# Reading a Mixed Surface: Designing a Minibinder Against Veg Protein

How does a small helical protein hold on to a surface that cannot make up its mind? That is the chemical problem here. The target site on Veg protein sets greasy side chains beside an exposed tyrosine and a proline, then surrounds them with lysine, arginine, serine, threonine and aspartate. A binder must cover the oily part without stranding charges or polar groups. Our candidate is a 77-residue minibinder made of three helices.

The target, Veg protein: MAKSILEIKQELEGRVGQRVLVTAQAGRKRVAKHHGVLSKTYPAIFVVHVNEGQGQISRISYSYTDLLTQNISIDFEDEEAQA

The starting binder: SRIAAEILKEMRDIVEGSEIYAEQLERMARRGEPVSPRQVATLKYYRLLVRRRIPGRTRRRLVRYINRVLRLVRAAQ

This is the structural model for those sequences.
């Protein structure tokens, strides 16, 4: 991916409130997938409220650098455009 | 004014983001979960933002807290 930190941040800022799937490295050859909502962006991180099941919601933060280095990936599950 | 409101929002976002991230890394370290060098660098970057943009007592409190978390993470390695 040839995106910059600024481009990544700008894209996420425009999608606050959308449902997401975050795929993160969970050890050697393991990935963890988390369904959640992109709830807020901050200068160096963004926050996802992840559905843990059983009515439990967890707040997990990730850095924009994590996306840039592809240590995590994020897929937006909503098809609606956000302004 | 609108400019003053934007500056205050930026300051609040730095404070909130630094607390959220520091707390997350602290929890990871206390649970024995690995904290990557990239995550350490991100917390250090927040420390720089706090030093640069946040004045007074809040700056001192956040820098002390971030430093404490960084020490905890290092000790748990």
């Amino acid at each position: 991916m040839a995106k910059s930190i600024l481009e990544i941040k700008q894209e996420l800022e425009g999608r606050v409130g959308q449902r997401v799937l975050v795929t993160a490295q969970a050890g050697r050859k393991r990935v963890a997938k988390h369904h959640g909502v992109l709830s807020k962006t901050y200068p160096a991180i963004f926050v996802v409220h992840v559905n843990e099941g059983q009515g439990q919601i967890s707040r997990i933060s990730y850095s924009y650098t994590d996306l840039l280095t592809q240590n995590i990936s994020i897929d937006f599950e909503d098809e609606e455009a956000q302004a | 004014s609108r400019i003053a409101a934007e500056i205050l929002k930026e300051m609040r976002d730095i404070v909130e983001g630094s607390e959220i991230y520091a707390e997350q890394l602290e929890r990871m370290a206390r649970r024995g979960e690995p904290v990557s060098p990239r995550q350490v660098a991100t917390l250090k970057y927040y420390r720089l933002l706090v030093r640069r943009r946040i004045p007074g007592r809040t700056r001192r409190r956040l820098v002390r807290y971030i430093n404490r978390v960084l020490r905890l993470v290092r000790a748990a390695q």

Every structure and every outcome discussed here comes from computation; nothing has been measured at the bench.

Let us walk the starting interface. On the target, strands supply Lys40, Ile45, Val47, Arg59, Ile60, Ser61 and Ser63; loops supply Tyr42, Pro43, Ala44 and Asn71; a helix supplies Thr65 and Asp66. From binder helix 1, Ile20 covers target Tyr42, Ile45 and Val47, Tyr21 lies against Ile45, and Gln24 hydrogen-bonds to Ser61. Glu16 hydrogen-bonds to target Tyr42, and Asp13 sits by Pro43. From binder helix 2, Arg38 reaches Thr65, Thr69 and Asn71, Thr42 meets Ser63, and Tyr45 and Tyr46 cover Ala44.

Each mutant is compared with the parent sequence, meaning the best design so far.

## 1. Isoleucine 20 to leucine, with glutamate 23 to alanine

Two substitutions on helix 1 open the series. The double mutant is predicted to destabilize the complex, and the parent sequence stays. In the parent, Ile20 covers target Tyr42, Ile45 and Val47, while Glu23 only grazes Arg59. The mutant's pose is too uncertain to read new contacts from, so we cannot yet say which substitution matters.

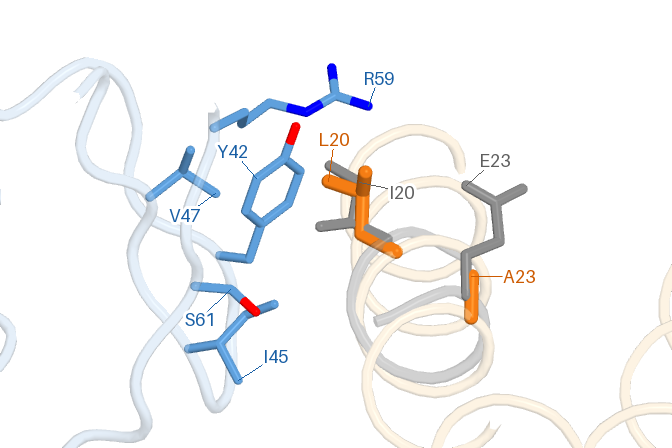
Close-up of isoleucine 20 to leucine and glutamate 23 to alanine, with the old side chains gray, the new ones orange, and target residues Tyr42, Ile45, Val47, Arg59 and Ser61 blue. Throughout, dashed lines are the polar contacts of just the one model drawn; the discussion ignores those that don't recur across predictions.

## 2. Aspartate 13 to tyrosine

Near the start of helix 1, a small acid becomes a large aromatic. Predicted affinity is essentially unchanged, and the parent sequence stays. Asp13 rests against target Pro43; Tyr13 rests against Lys40 and Tyr42 instead. One plausible reading is that the new aromatic contacts merely replace what the acid offered beside a lysine.

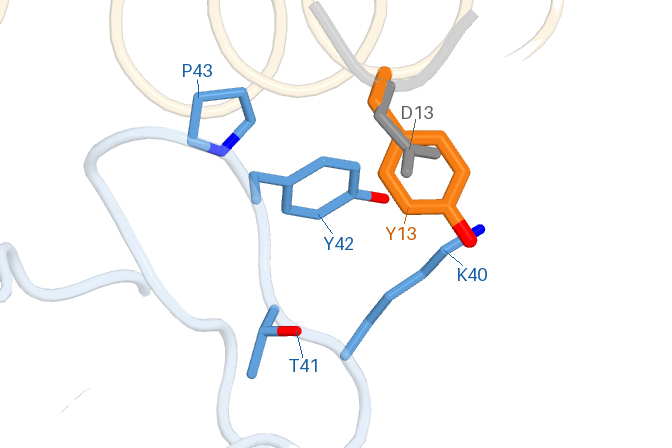
Close-up of aspartate 13 to tyrosine, near target residues Lys40, Thr41, Tyr42 and Pro43.

## 3. Isoleucine 20 to tryptophan

Back to position 20, now with the largest side chain available. The modelled interface deteriorates sharply, and the parent sequence stays. Ile20 touches target Tyr42, Ile45 and Val47; for Trp20 the model offers no placement we can trust. Tryptophan is greasy too, so the likely trouble is its bulk.

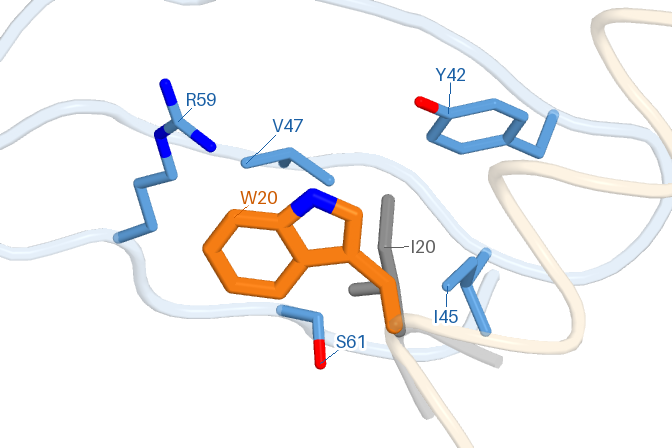
Close-up of isoleucine 20 to tryptophan, near target residues Tyr42, Ile45, Val47, Arg59 and Ser61.

## 4. Isoleucine 20 to leucine

This is half of the first mutant, tested alone. Predicted affinity decreases, clearly though not drastically, and the parent sequence stays. Again the pose is too unsure to show what replaces the contacts with Tyr42, Ile45 and Val47. Leucine has the same atoms as isoleucine but branches differently, so shape may matter here. The leucine alone is enough to bring a loss like that of the first mutant; the separate effect of alanine 23 remains unknown.

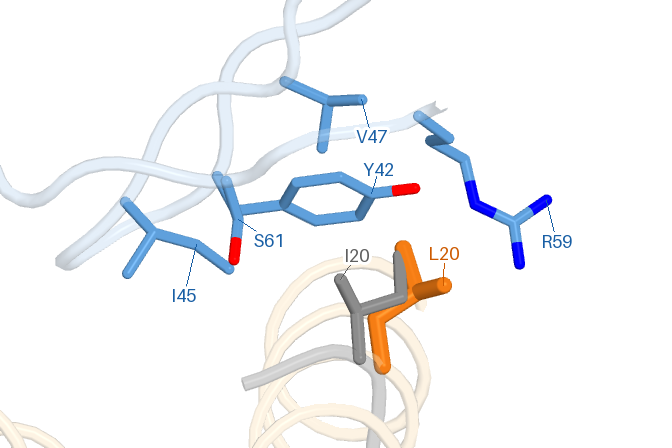
Close-up of isoleucine 20 to leucine, near target residues Tyr42, Ile45, Val47, Arg59 and Ser61.

## 5. Glutamate 23 to aspartate

Here the charge stays and the side chain shortens. The modelled interface neither improves nor deteriorates noticeably, and the parent sequence stays. Glu23 only skims target Arg59, and Asp23 has no lasting contact with the target. The shorter reach probably costs little because there was little contact to lose.

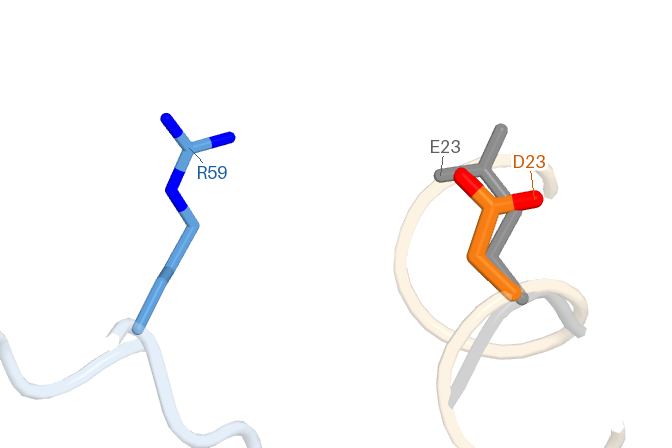
Close-up of glutamate 23 to aspartate, near target residue Arg59.

## 6. Tyrosine 46 to phenylalanine

On helix 2, this substitution removes a single hydroxyl. It is predicted to stabilize the complex by a large margin, and the mutant becomes the new parent sequence. Tyr46 hydrogen-bonds to the backbone of target Ala44 and lies against Ala44 and Ile45. Phe46 gives up the hydrogen bond and keeps both packing contacts, while Leu49 gains contact with Pro43. Ile20 loses Ile45 and Thr42 loses Ser63, so the gain is not a matter of counting contacts. Perhaps a purely nonpolar ring simply suits this greasy patch better.

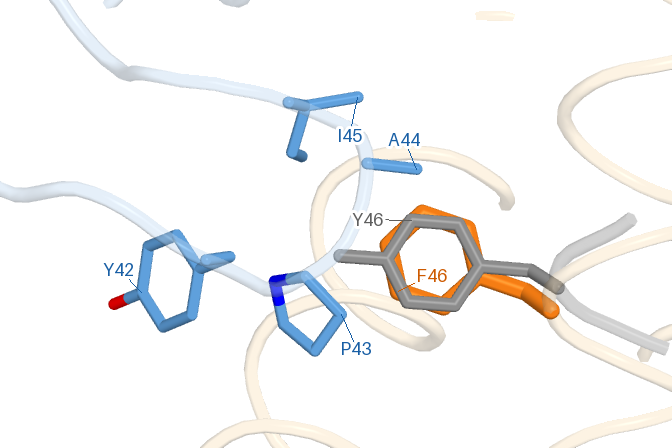
Close-up of tyrosine 46 to phenylalanine, near target residues Tyr42, Pro43, Ala44 and Ile45.

## 7. Tyrosine 21 to lysine, with phenylalanine 46 to leucine

Now each helix loses an aromatic ring. Predicted affinity decreases steeply, and the parent sequence stays. Lys21 still touches target Ile45 and adds a hydrogen bond to Ser61, whereas Leu46 keeps Ala44 but loses Ile45. Elsewhere, Glu16 loses its hydrogen bond to target Tyr42. Losing two rings from a greasy surface is a reasonable suspect, but the pair cannot be separated.

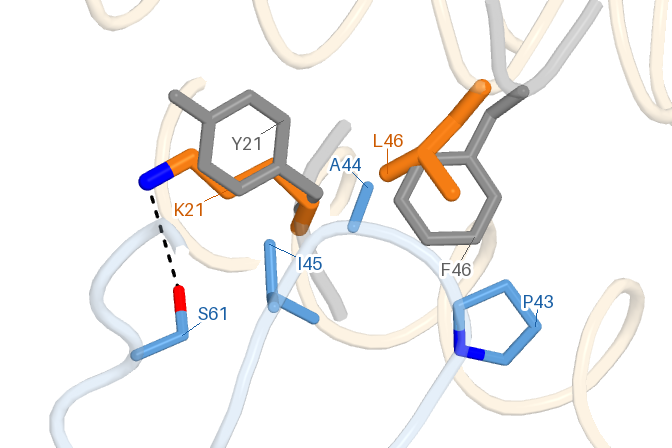
Close-up of phenylalanine 46 to leucine and tyrosine 21 to lysine, near target residues Pro43, Ala44, Ile45 and Ser61.

## 8. Leucine 49 to alanine

Further along helix 2, a greasy side chain is trimmed. The mutant is predicted to leave the complex about as stable as before, and the parent sequence stays. Leu49 lies against target Pro43, and Ala49 is too short to hold that contact. Binder Tyr45 now meets Pro43, which may make up for the loss.

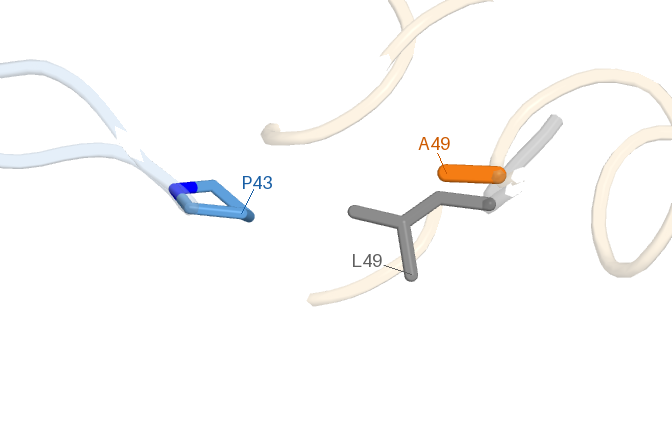
Close-up of leucine 49 to alanine, near target residue Pro43.

## 9. Isoleucine 14 to tyrosine, with arginine 38 to histidine

One substitution falls on each of the two interface helices. The modelled interface deteriorates severely, and the parent sequence stays. Tyr14 makes fuller contact with target Pro43 than Ile14 does. His38, however, only grazes Asp66 and Asn71, where Arg38 makes a salt bridge with Asp66 and rests on Thr65. The salt bridge from Asp13 to target Lys40 also disappears. Lost charge pairing may contribute, though we cannot divide the blame.

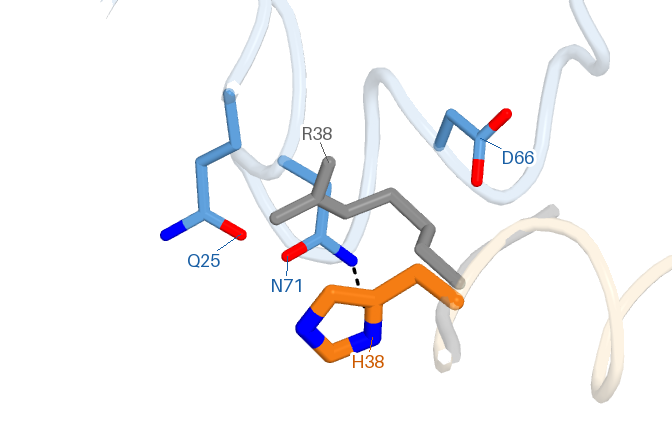
Close-up of arginine 38 to histidine, with the old binder laid onto the new pose, near target residues Gln25, Asp66 and Asn71.

## 10. Arginine 38 to valine, with tyrosine 65 to phenylalanine

Position 38 returns, paired with a substitution on helix 3. Predicted affinity increases, a plain step rather than a leap, and the double mutant becomes the new parent sequence. Val38 keeps contact with target Thr65 but gives up the salt bridge with Asp66. Position 65 has no lasting contact with the target before or after. Phe46 gains contact with Pro43. A compact, uncharged side chain may suit the spot beside Thr65, but the two substitutions are never tested apart.

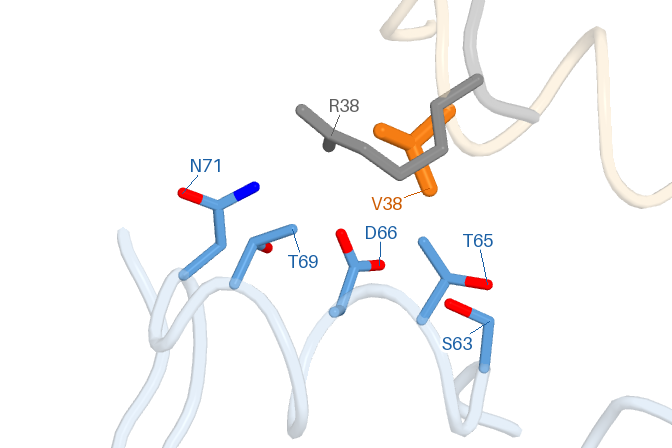
Close-up of arginine 38 to valine, near target residues Ser63, Thr65, Asp66, Thr69 and Asn71.

## 11. Threonine 42 to tyrosine

In the middle of helix 2, a small side chain becomes a large one. The mutant is predicted to destabilize the complex greatly, and the parent sequence stays. Thr42 lightly touches target Ala44, Ile45 and Ser63; Tyr42 of the binder keeps no lasting contact. Asp13 and Glu16 both lose salt bridges with Lys40, and Tyr45 leaves Ala44. The added bulk probably disturbs the fit between the two proteins.

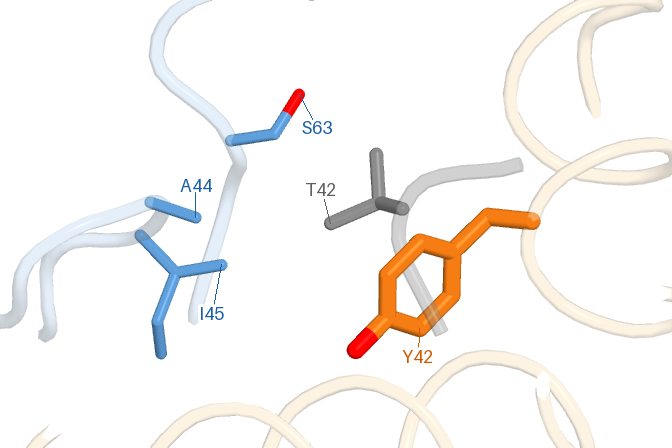
Close-up of threonine 42 to tyrosine, near target residues Ala44, Ile45 and Ser63.

## 12. Isoleucine 20 to arginine, with tyrosine 21 to tryptophan

Neighboring positions on helix 1 change together. Predicted affinity drops heavily, and the parent sequence stays. In this parent, Ile20 covers target Tyr42, Val47 and Arg59, while Tyr21 covers Ile45. The mutant has no dependable pose, so its new contacts stay unknown. Putting a positive charge where isoleucine sits near Arg59 is a likely problem, though the tryptophan's share is unresolved.

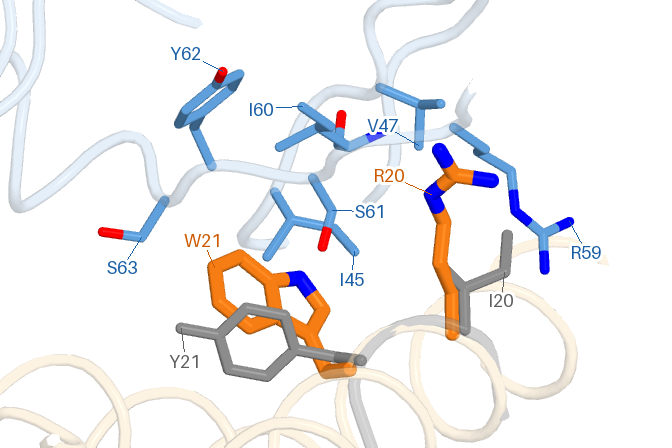
Close-up of isoleucine 20 to arginine and tyrosine 21 to tryptophan, with the mutant laid onto the earlier design's pose, near target residues Ile45, Val47, Arg59, Ile60, Ser61, Tyr62 and Ser63.

## 13. Glutamine 24 to serine, with arginine 27 to methionine

Two polar residues on helix 1 change. The modelled interface deteriorates, by a moderate step, and the parent sequence stays. Gln24 hydrogen-bonds to both the backbone and the side chain of target Ser61; Ser24 keeps only the backbone bond. Met27 gains contact with Ile60, where Arg27 only brushes Arg59. Salt bridges from Asp13 and Glu16 to Lys40 are lost as well. Serine's shorter reach may explain part of the loss.

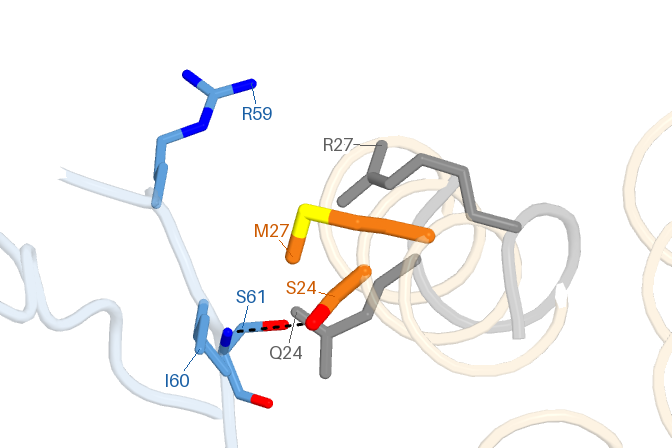
Close-up of glutamine 24 to serine and arginine 27 to methionine, near target residues Arg59, Ile60 and Ser61.

## 14. Threonine 42 to isoleucine

Position 42 gets a second test, with a side chain much closer to threonine in size. Predicted affinity holds steady, and the parent sequence stays. Ile42 keeps the light touches on target Ala44, Ile45 and Ser63 and adds one on Thr65. Similar size and similar contacts plausibly give a similar result.

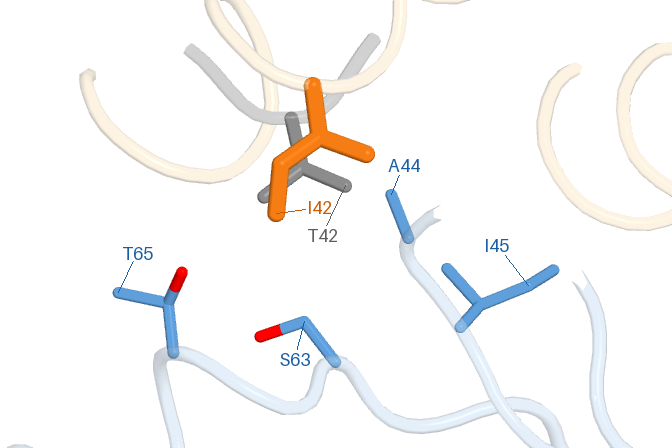
Close-up of threonine 42 to isoleucine, near target residues Ala44, Ile45, Ser63 and Thr65.

## 15. Glycine 17 to valine, with tyrosine 21 to lysine

Helix 1 gains a greasy side chain and loses an aromatic one. The double mutant is predicted to destabilize the complex strongly, and the parent sequence stays. Val17 makes firmer contact with target Tyr42 and Ile45, and Lys21 hydrogen-bonds to Ser61 but leaves Ile45. On helix 2, Val38, Tyr45 and Phe46 lose contacts with Thr65, Ala44 and Pro43. Bulk at position 17 may push the helices out of place, but lysine 21 could equally be responsible.

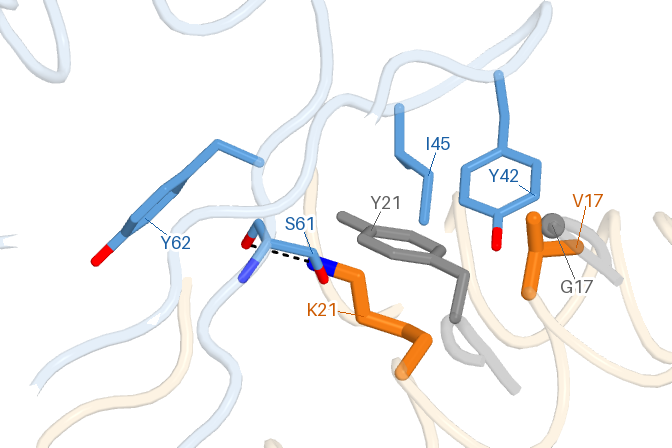
Close-up of tyrosine 21 to lysine and glycine 17 to valine, near target residues Tyr42, Ile45, Ser61 and Tyr62.

## 16. Glutamate 16 to arginine, with phenylalanine 46 to tyrosine

An acid becomes a base, and the hydroxyl returns at position 46. The modelled interface deteriorates badly, and the parent sequence stays. Tyr46 keeps every contact of Phe46 and regains the hydrogen bond to the backbone of target Ala44. Arg16 still touches Tyr42, but loses the hydrogen bond to it and the salt bridge with Lys40, and now sits near Arg59. Charge repulsion is a likely contributor, with the tyrosine's part unresolved.

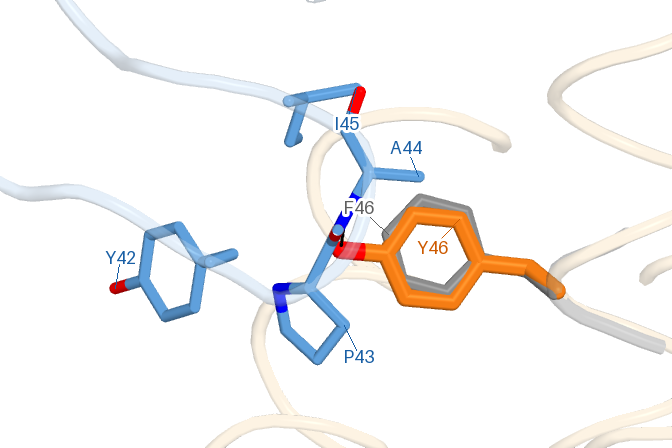
Close-up of phenylalanine 46 to tyrosine, near target residues Tyr42, Pro43, Ala44 and Ile45.

## 17. Isoleucine 20 to alanine

Position 20 is now cut back almost to nothing. Predicted affinity falls by a wide margin, and the parent sequence stays. Ala20 loses target Tyr42, Val47 and Arg59, keeping only a faint touch on Ser61. Glu16 also loses its salt bridge with Lys40. The simplest inference is that alanine is too small to cover this patch.

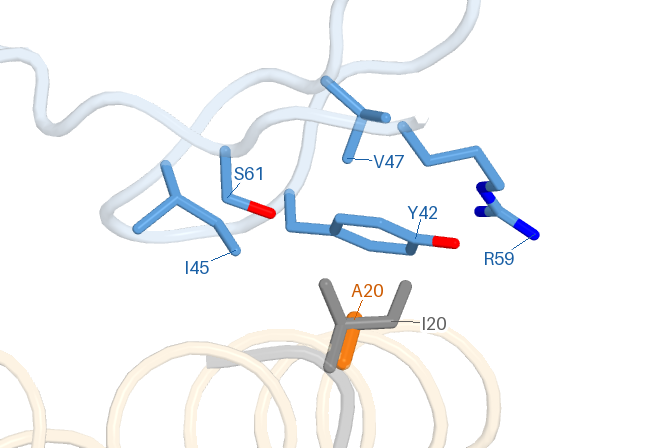
Close-up of isoleucine 20 to alanine, near target residues Tyr42, Ile45, Val47, Arg59 and Ser61.

## 18. Valine 38 to asparagine, with phenylalanine 46 to tyrosine

Both substitutions add polar groups to helix 2. The pair is predicted to destabilize the complex, to a moderate degree, and the parent sequence stays. Asn38 keeps target Thr65 and adds hydrogen bonds to Asp66 and Thr69; Tyr46 regains its bond to the backbone of Ala44. The contacts alone do not explain the loss. Perhaps burying the extra polar groups costs more than the new bonds repay.

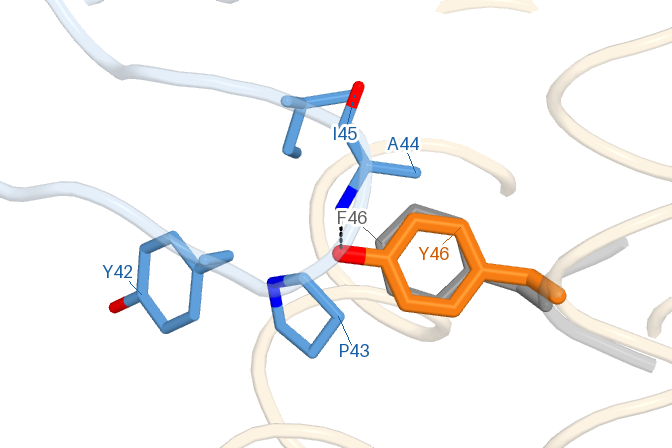
Close-up of phenylalanine 46 to tyrosine, near target residues Tyr42, Pro43, Ala44 and Ile45.

## 19. Isoleucine 20 to lysine, with valine 38 to alanine

Finally, one greasy side chain becomes charged and another shrinks. Predicted affinity decreases dramatically, and the parent sequence stays. Lys20 keeps target Tyr42 but loses Val47 and sits close to Arg59, another positive charge. Ala38 only skims Asp66 and Asn71, losing Thr65. Repulsion at position 20 is a fair suspicion, though the smaller side chain at 38 may contribute.

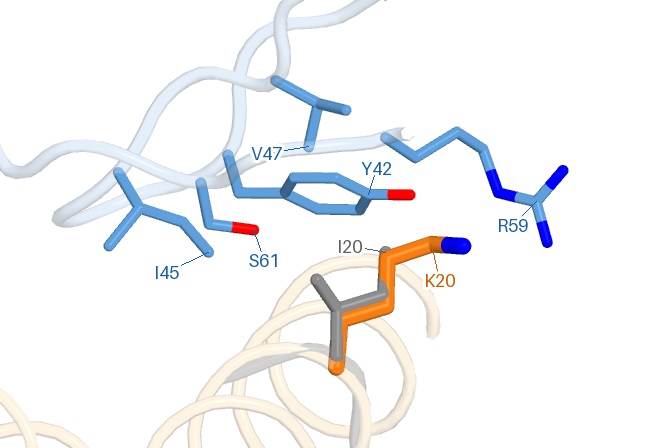
Close-up of isoleucine 20 to lysine, near target residues Tyr42, Ile45, Val47, Arg59 and Ser61.

## The design that remains

The best design overall is the parent sequence set by the tenth mutant. It carries phenylalanine 46, valine 38 and phenylalanine 65, and its predicted affinity is far above that of the starting binder.

The final binder: SRIAAEILKEMRDIVEGSEIYAEQLERMARRGEPVSPVQVATLKYFRLLVRRRIPGRTRRRLVRFINRVLRLVRAAQ

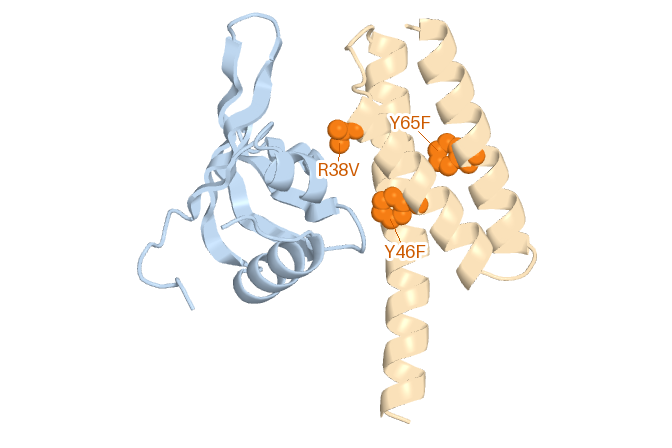
The whole final complex, with the target pale blue, the binder pale orange, and the side chains that differ from the start shown as orange spheres.

## What this target wants from a binder

The predictions favor a greasy center with well-placed charges around it. Position 20 is the most demanding: isoleucine covers target Tyr42, Val47 and Arg59, and leucine, tryptophan and alanine each lose when tested alone. Arginine and lysine also lose there, but only in pairs.

Position 46 favors phenylalanine against Pro43, Ala44 and Ile45. The single substitution from tyrosine brings a large predicted gain, and both pairs that restore tyrosine do worse, even with its hydrogen bond back. Leucine there also fares badly, though in company. At position 38, valine beside Thr65 belongs to a winning pair; histidine, asparagine and alanine appear only in losing ones.

Around that center, the final model uses acids at 13 and 16 facing Lys40, an acid at 23 facing Arg59, and glutamine 24 bonded to Ser61. The evidence for these is softer: tyrosine at 13 and aspartate at 23 change little, and the losses at 16 and 24 come in pairs. Tyrosine 21 against Ile45 looks worth keeping, since every pair that replaces it loses heavily, but it is never tested alone.

Some positions are forgiving within limits. Position 42 accepts threonine or isoleucine but not tyrosine, and position 49 tolerates alanine. What the predictions advise against, then, is excess bulk at 20 or 42, a side chain too small at 20, and, more tentatively, positive charge near Arg59. They also carry a broader lesson: an added hydrogen bond does not guarantee a better predicted interface.